Engineer: This site on probable prefoldin subunit 6, from Protostomia, sets a strand with backbone groups to satisfy beside helices that mix greasy and charged side chains. How does a nanobody meet both demands?

The target is: MKQSNSDRRRGSLPPPSEKYHKALTQRQQLDGQLNENTAVKQELDLLKSGGEVYKLIGPVLVKQDLEEAKQNVTKRMDYIRSELKRTDDLLSGLDKKQDAHRESISKLQQQYQQAQVKASMKT

The starting nanobody is: EVQLLESGGGEVQPGGSLRLSCAASGFTFSSTLMSWYRQAPGKQREWVSTINTNGNTYYAESVKGRFTISRDNAKNTLYLQMSSLRAEDTAVYYCAKMTALGLGILIAAGSWGQGTLVTVKP

Here is the predicted structure of the unmutated complex.
């Protein structure tokens, strides 16, 4: 989540909407889930002959087929990636709305200043 | 390196009791899920019991009520108290370090050691 980029919109900006905060929280959660699934997949891919994989189901350890376990983690990773894309699209859209609002305020402030200057010059 | 050394096996009569020990080194024992497995002649290795880091215990149906897994984190030692032993409990018993990968997935460490033989004879 933390990244240095030229598109910093926090700080002096109006507070993000509740929608923006919720989407940002969801993105952080999905990124953590992807990282965990990626680490598990990497370990499963390294498992050699003689290694055994188990799933804890309630009070019981159940032996798992290694290739099925890899496939299930991969399917979950693909799902998480698609949810990340959807969330990133939402955040991007909300950022564009915030930028448009800020630009509108800046234009109104500029128009007000110009009107004040013009009024002082007539008298 | 990970080292697991089982001991405490021997011969016992049906209905008897034995206590197995597993001395562990080379990893942080107190933060590791530990298991007992067994392998009878001509059979595949089968899971017997697991104890997690919080002390929660799990048992195969075939041993539930007769075996008790426990751990002593200060001594880096895993135990299996076996009681009401039956002929079908005859096997080489192994302890294993379980590595939790996340997502409820665990792998048994690849080193099974020598094991300790338990023989239940009439």
């Amino acid at each position: 989540m933390k990244q240095s980029n030229s598109d910093r919109r926090r700080g002096s900006l109006p507070p993000p909407s509740e929608k923006y905060h919720k989407a940002l929280t969801q993105r952080q959660q999905l990124d953590g889930q992807l990282n965990e699934n990626t680490a598990v997949k990497q370990e499963l891919d390294l498992l050699k002959s003689g290694g055994e994989v188990y799933k804890l189901i309630g009070p019981v350890l159940v032996k798992q087929d290694l290739e099925e376990a890899k496939q299930n983690v991969t399917k979950r990773m693909d799902y998480i990636r698609s949810e990340l894309k959807r969330t990133d699209d939402l955040l991007s859209g909300l950022d564009k709305k915030q930028d448009a609002h800020r630009e509108s305020i800046s234009k109104l402030q500029q128009q007000y200043q110009q009107a004040q200057v013009k009024a002082s010059m007539k008298t | 390196e990970v080292q697991l050394l089982e001991s405490g096996g021997g011969e016992v009569q049906p209905g008897g009791s034995l206590r197995l020990s597993c001395a562990a080194s080379g990893f942080t024992f107190s933060s590791t899920l530990m298991s007992w497995y067994r392998q009878a002649p001509g059979k595949q290795r089968e899971w017997v019991s697991t104890i997690n880091t919080n002390g929660n215990t799990y048992y195969a149906e075939s041993v539930k009520g007769r075996f008790t897994i426990s751990r002593d984190n200060a001594k880096n030692t895993l135990y299996l108290q076996m009681s009401s032993l039956r002929a079908e409990d005859t096997a080489v018993y192994y302890c294993a370090k379980m590595t939790a990968l996340g997502l409820g997935i665990l792998i048994a460490a690849g080193s099974w050691g020598q094991g300790t033989l338990v023989t239940v004879k009439p």

Analyst: All structures and binding effects here come from computational prediction, not laboratory measurement. Numbering runs sequentially along each chain, without an antibody scheme. At the start, the binder's CDR3 loop forms backbone hydrogen bonds with target Glu52, Tyr54 and Leu56.

Engineer: Does threonine in place of Ile105, in that loop, make a stronger or weaker candidate?

Analyst: Weaker, the prediction suggests. Isoleucine only grazes a hydrophobic patch including target Val40, Leu44 and Val53, yet threonine leaves no reliable bound pose. Its hydroxyl may suit those surroundings poorly.

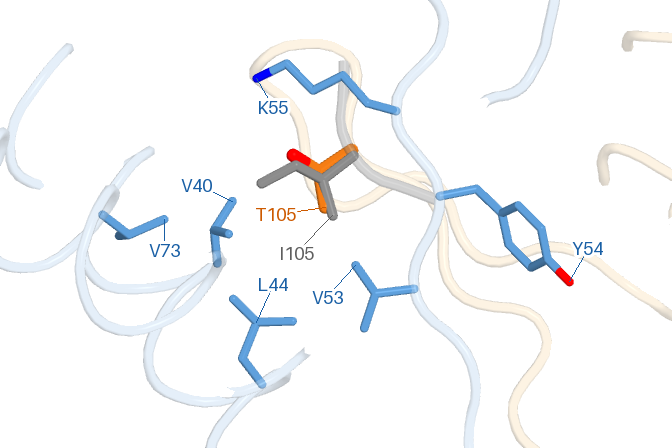
Threonine in place of Ile105, with the old side chain gray, the new one orange and target residues, including Val40, Leu44 and Val53, blue. These views use one predicted model apiece and draw its polar contacts as dashes; some don't hold up in repeat predictions, and the text doesn't count them.

Engineer: What is the expected effect of valine in place of Leu106 with arginine in place of Ala109?

Analyst: They are expected to enhance binding, and this becomes the working design. Valine keeps the backbone bond to target Tyr54 and adds packing against Leu61. Arginine forms a salt bridge with target Glu43, where alanine has no steady partner. Binder Trp47 loses target Leu61, and binder Tyr58 loses Leu56. Neither replacement can take sole credit.

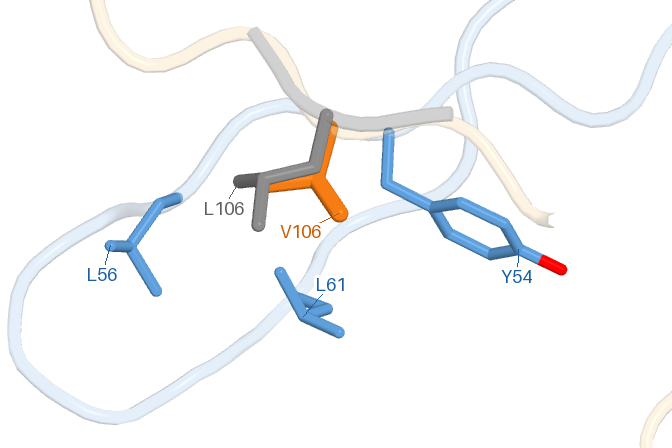
Valine in place of Leu106, with target Tyr54, Leu56 and Leu61.

Engineer: Is histidine in place of Ile107 an upgrade or a downgrade?

Analyst: A predicted downgrade. Isoleucine rests against target Leu47 and Val53, while the polar ring retains only Leu47. Target Tyr54 also loses its hydrogen bond with binder Tyr37 and its packing with binder Met98, and the salt bridge goes.

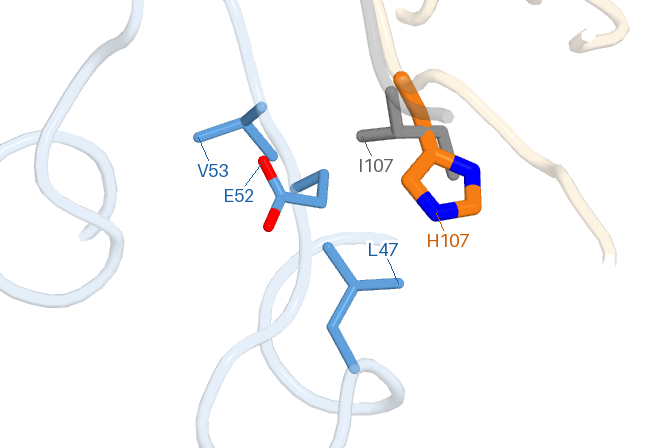
Histidine in place of Ile107, with target Leu47, Glu52 and Val53.

Engineer: Does isoleucine in place of Gly104 raise, lower or preserve binding?

Analyst: It lowers predicted binding sharply. Glycine pairs its backbone with target Leu56, whereas the variant cannot be placed confidently. The loop probably needs glycine's small size or backbone freedom here.

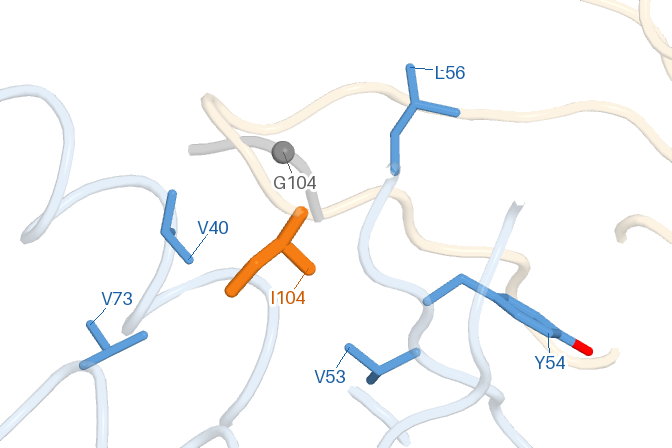
Isoleucine in place of Gly104, with target Val40, Tyr54 and Leu56.

Engineer: How does predicted affinity change with arginine in place of Ile107?

Analyst: Predicted affinity falls. Arginine reaches target Leu47 but loses Val53, suggesting that a long, charged chain substitutes poorly for a compact hydrocarbon. Binder Leu101 also leaves target Val40, and the Arg109 salt bridge breaks.

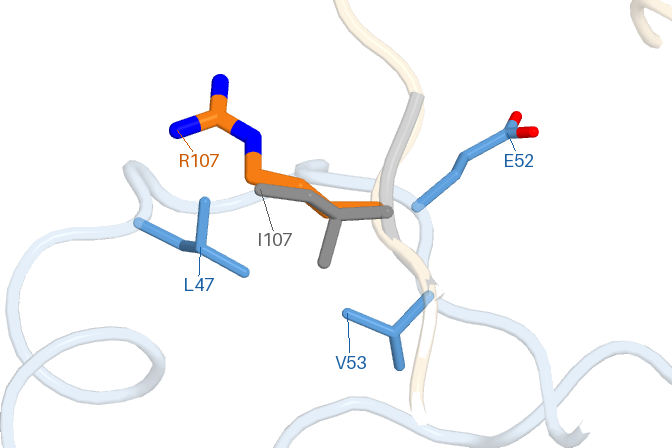
Arginine in place of Ile107, with target Leu47, Glu52 and Val53.

Engineer: How does binding shift, if at all, with valine in place of Gly102 and histidine in place of Ile107?

Analyst: It shifts far downward in the prediction. Glycine brushes target Glu36 and Val40, and isoleucine covers Leu47 and Val53, but the variant has no dependable pose. Histidine alone costs less, so valine seems to add harm.

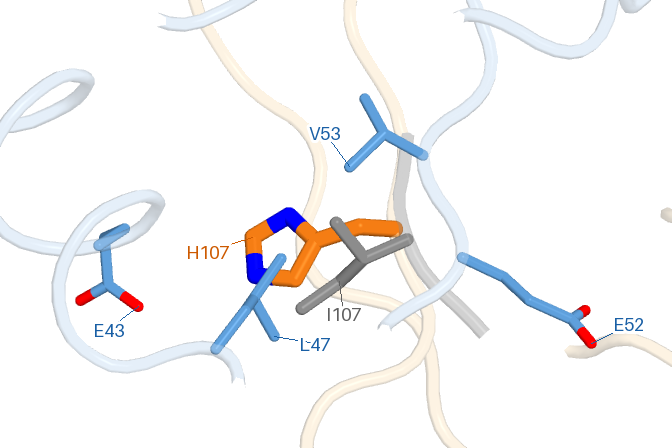
Histidine in place of Ile107, with target Glu43, Leu47 and Val53.

Engineer: Would leucine in place of Ile107 bind more strongly or more weakly?

Analyst: More weakly, as modelled. Leucine keeps target Leu47 but misses Val53, and target Tyr54 loses the Tyr37 hydrogen bond and Met98 packing from the binder. Since leucine is similarly greasy, isoleucine's branching appears to matter.

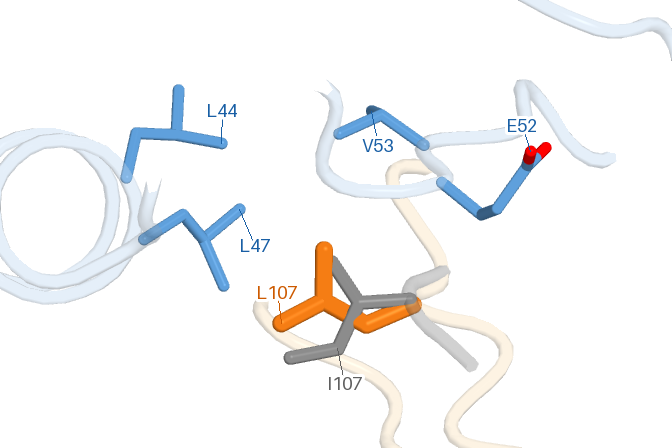
Leucine in place of Ile107, with target Leu44, Leu47 and Val53.

Engineer: What should I expect from glycine in place of Ile105 with leucine in place of Val106?

Analyst: Binding is expected to diminish greatly. In the working design, Ile105 meets target Leu44 and Val106 engages Tyr54 and Leu61; afterward, no convincing complex emerges. The starting design accommodates leucine, so removing the hydrophobic side chain at 105 is the likelier cause, though it is not isolated.

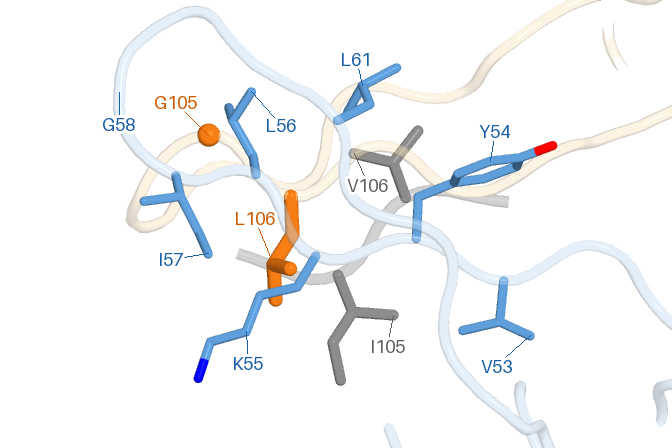
Leucine in place of Val106 and glycine in place of Ile105, laid onto the earlier design's pose, with target Tyr54, Leu56 and Leu61.

Engineer: Upgrade or downgrade for tyrosine in place of Ile107?

Analyst: A large predicted downgrade. Isoleucine's fit against target Leu47 and Val53 gives way to an uncertain pose. The broad ring may be hard to accommodate beside the paired backbones.

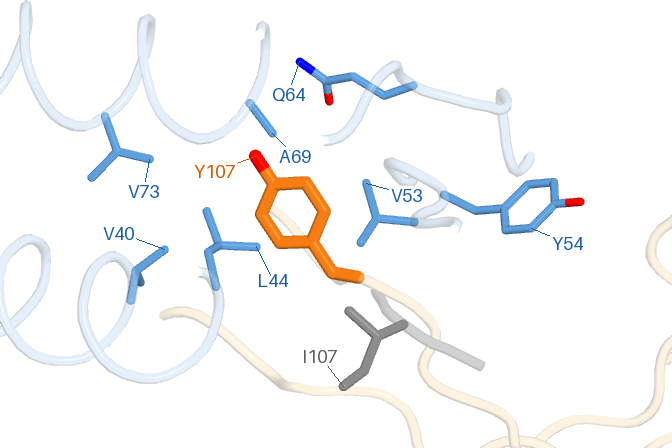
Tyrosine in place of Ile107, with target Leu44, Val53 and Tyr54.

Engineer: Does methionine in place of Val106, with tyrosine in place of Ile107, raise, lower or preserve binding?

Analyst: The pair lowers computed binding greatly. Methionine keeps valine's contacts, but tyrosine loses target Val53. Binder Trp47 gains target Val60 and Leu61, while the binder's Tyr37 hydrogen bond, Met98 packing and salt bridge disappear. Methionine evidently fails to rescue tyrosine.

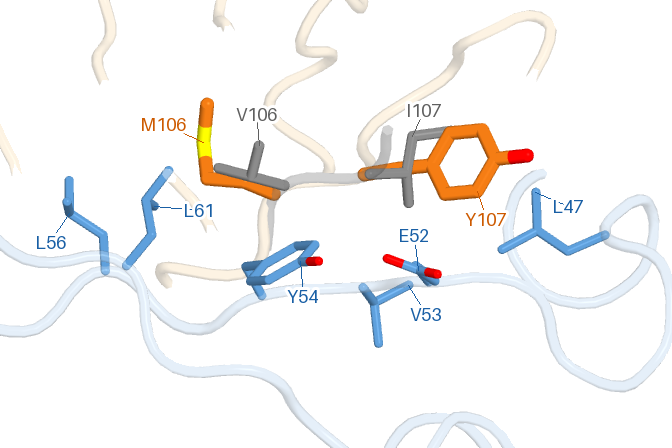
Methionine in place of Val106 and tyrosine in place of Ile107, with target Leu47, Val53 and Leu61.

Engineer: Describe the affinity change for lysine in place of Leu103 with arginine in place of Gly104.

Analyst: Predicted affinity falls steeply. Leucine lies against target Glu36, Asn37 and Val40, and glycine bonds to Leu56, but the variant finds no trustworthy placement. Crowding or buried charge from either replacement could be responsible.

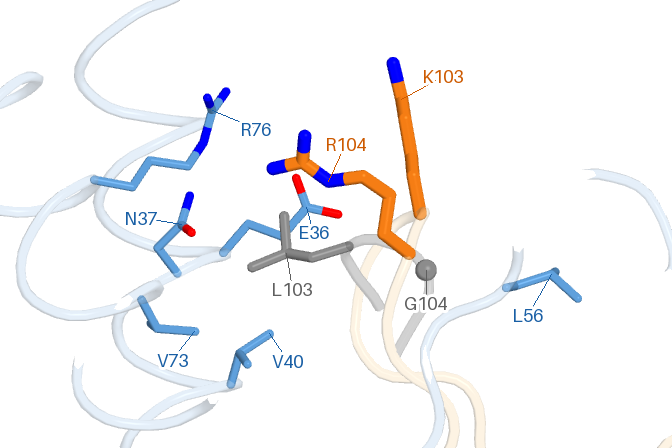
Lysine in place of Leu103 and arginine in place of Gly104, with target Glu36, Asn37, Val40 and Leu56.

Engineer: Does binding shift with histidine in place of Arg109?

Analyst: It shifts upward in the prediction, so histidine joins the working design. The salt bridge to target Glu43 disappears, and histidine merely skims Gly51. Binder Trp47 gains packing with target Val60 and Leu61, which may reflect better overall seating; the local contacts do not explain the gain.

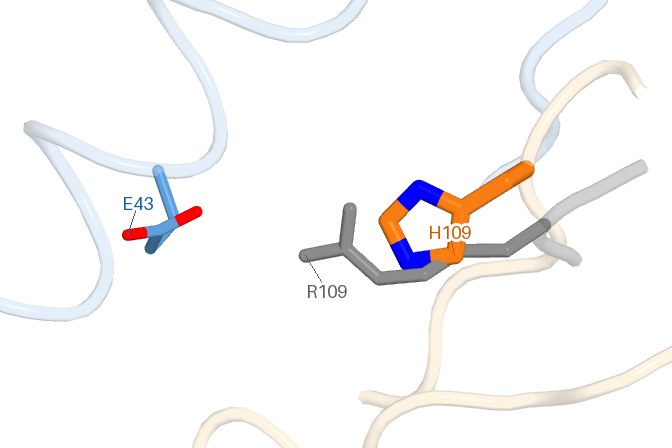
Histidine in place of Arg109, with target Glu43.

Engineer: Is the candidate stronger or weaker with tyrosine in place of Val106?

Analyst: Weaker, by prediction. Tyrosine retains the backbone bond to target Tyr54 and the packing with Leu61, and even adds Leu56. These contacts leave the decline unexplained.

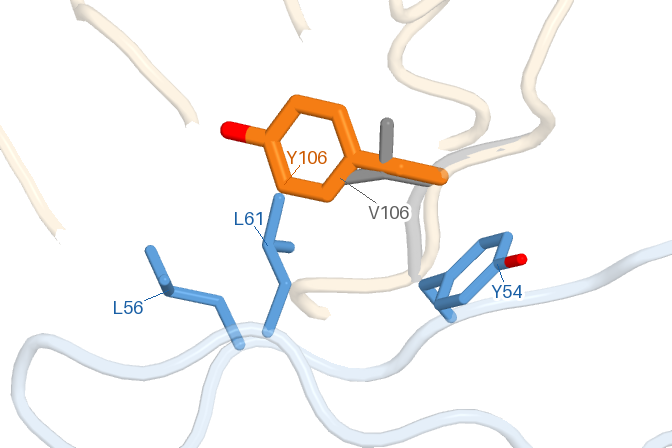
Tyrosine in place of Val106, with target Tyr54, Leu56 and Leu61.

Engineer: What effect is expected from phenylalanine in place of Leu101 and aspartate in place of Gly110, both in CDR3?

Analyst: They are expected to diminish binding severely. Leucine spans target Val40, Glu43 and Leu44, while phenylalanine keeps only Glu43. Aspartate presses against target Lys48 and Gly50, where glycine lightly touches Gly50 and Gly51. Binder Ile105 gains target Val40 and binder Trp112 bonds to the Gly50 backbone, but Ile107 loses target Val53. Lost hydrophobic packing may outweigh the gains, though neither replacement is isolated.

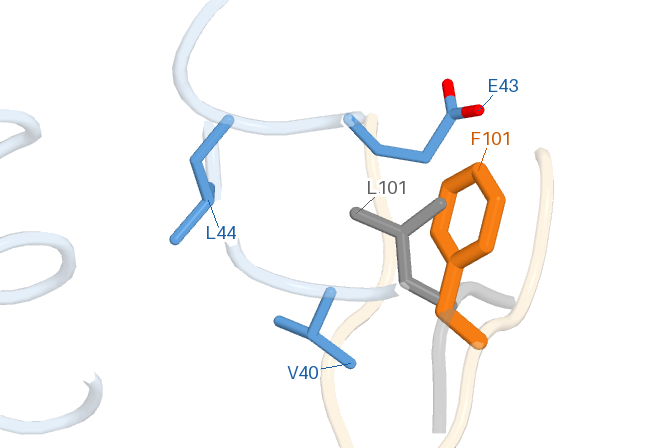
Phenylalanine in place of Leu101, with target Val40, Glu43 and Leu44.

Engineer: Is tyrosine in place of Gly102, with histidine in place of Leu103, an upgrade or a downgrade?

Analyst: A modelled downgrade. Tyrosine turns glycine's faint contact into packing with target Glu36, Ala39 and Val40. Histidine trades leucine's packing for hydrogen bonds to target Glu36 and Asn37, and binder Leu101 loses target Leu44. The polar bonds may not repay the cost of shedding water, but either replacement could contribute.

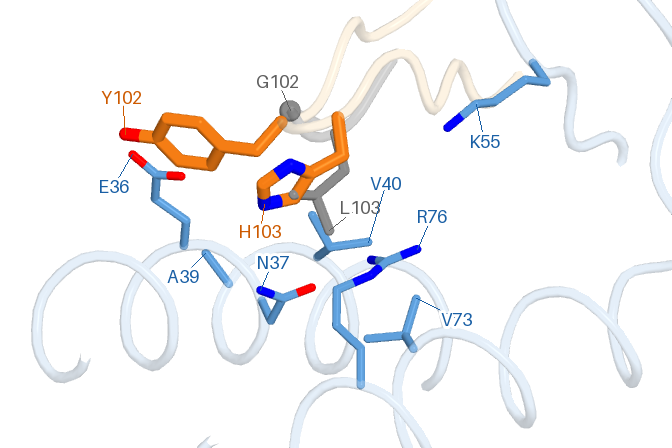
Histidine in place of Leu103 and tyrosine in place of Gly102, with target Glu36, Asn37, Ala39 and Val40.

Engineer: Does glutamine in place of Ala108 raise, lower or preserve binding?

Analyst: It raises predicted binding and enters the working design. Both residues make the same backbone bond to target Glu52. Binder Thr50 gains packing with target Leu61, but no contact of the glutamine side chain accounts for the benefit.

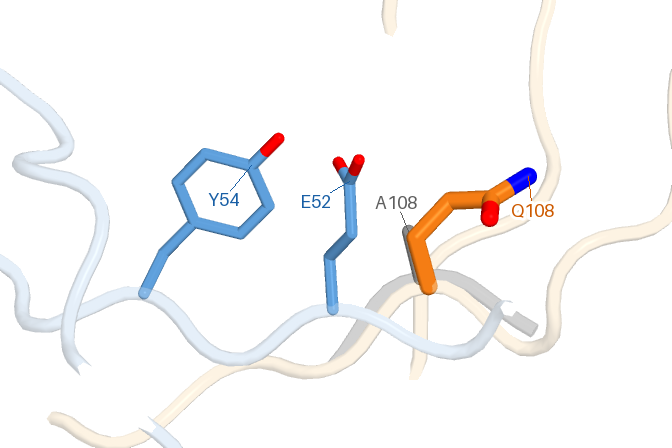
Glutamine in place of Ala108, with target Glu52 and Tyr54.

Engineer: On this working design, how does affinity respond to tyrosine in place of Ile107?

Analyst: Predicted affinity falls. Tyrosine keeps target Leu47 and reaches Gly51 and Glu52, but gives up Val53. Binder Ile105 gains target Leu44, while binder Thr50 and Leu101 lose Leu61 and Val40, respectively. The new contacts apparently cannot replace isoleucine's fit.

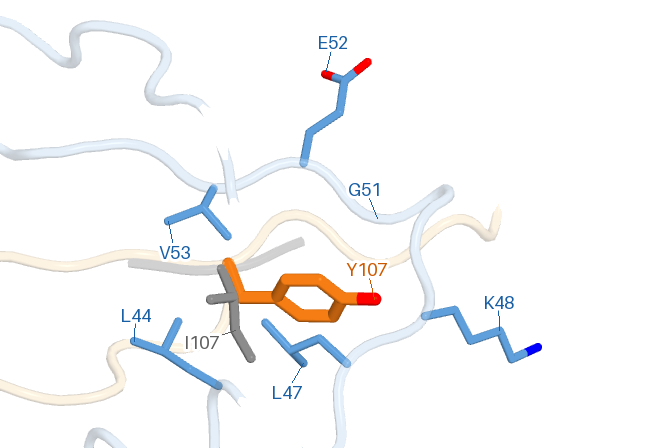
Tyrosine in place of Ile107, with target Leu47, Gly51, Glu52 and Val53.

Engineer: How does binding shift, if at all, with phenylalanine in place of Tyr59, in CDR2, and leucine in place of Val106?

Analyst: Predicted binding stays about level, and the working design is unchanged. Either ring only grazes target Pro59 and Val60. Leucine keeps the backbone bond to target Tyr54 but loses Leu61, and the binder's Tyr37 hydrogen bond and Thr50 packing also go. Those losses seem tolerable in this combination.

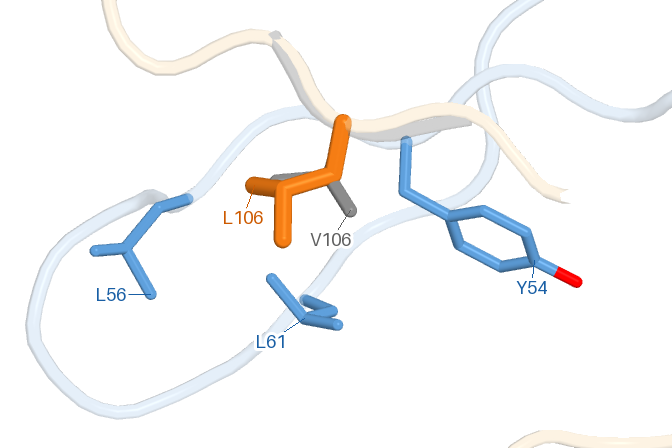
Leucine in place of Val106, with target Tyr54, Leu56 and Leu61.

Engineer: Which design comes out best overall?

Analyst: The one carrying Val106, Gln108 and His109. Its predicted binding is far better than the starting design's, and its interface is modelled with confidence.

Its sequence is: EVQLLESGGGEVQPGGSLRLSCAASGFTFSSTLMSWYRQAPGKQREWVSTINTNGNTYYAESVKGRFTISRDNAKNTLYLQMSSLRAEDTAVYYCAKMTALGLGIVIQHGSWGQGTLVTVKP

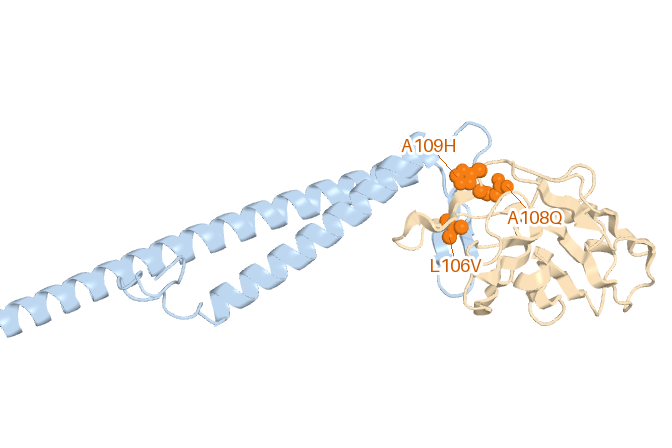
The whole final complex, with the target pale blue, the binder pale orange and side chains that differ from the start as orange spheres.

Engineer: What does this target want from a binder?

Analyst: The predictions favor a CDR3 that pairs with the target strand, with binder positions 104, 106 and 108 bonding through their backbones to target Leu56, Tyr54 and Glu52. Around that pairing they favor aliphatic side chains: Leu101 and Leu103 against the helix bearing target Val40, Ile105 beside the hydrophobic patch, and Ile107 across target Leu47 and Val53. Outside the loop, binder Tyr37 joins CDR3's Met98 on target Tyr54, while binder Trp47, Thr50 and Tyr58 cover the stretch from target Leu56 to Leu61.

They also favor glycine at 104 and, less certainly, at 102. Valine suits 106, where leucine seems tolerable, and glutamine at 108 and histidine at 109 help for unclear reasons. They argue against bulk at 104, threonine at 105, tyrosine at 106 and every alternative tried at 107, even leucine. An extra contact or salt bridge does not by itself mean better predicted binding.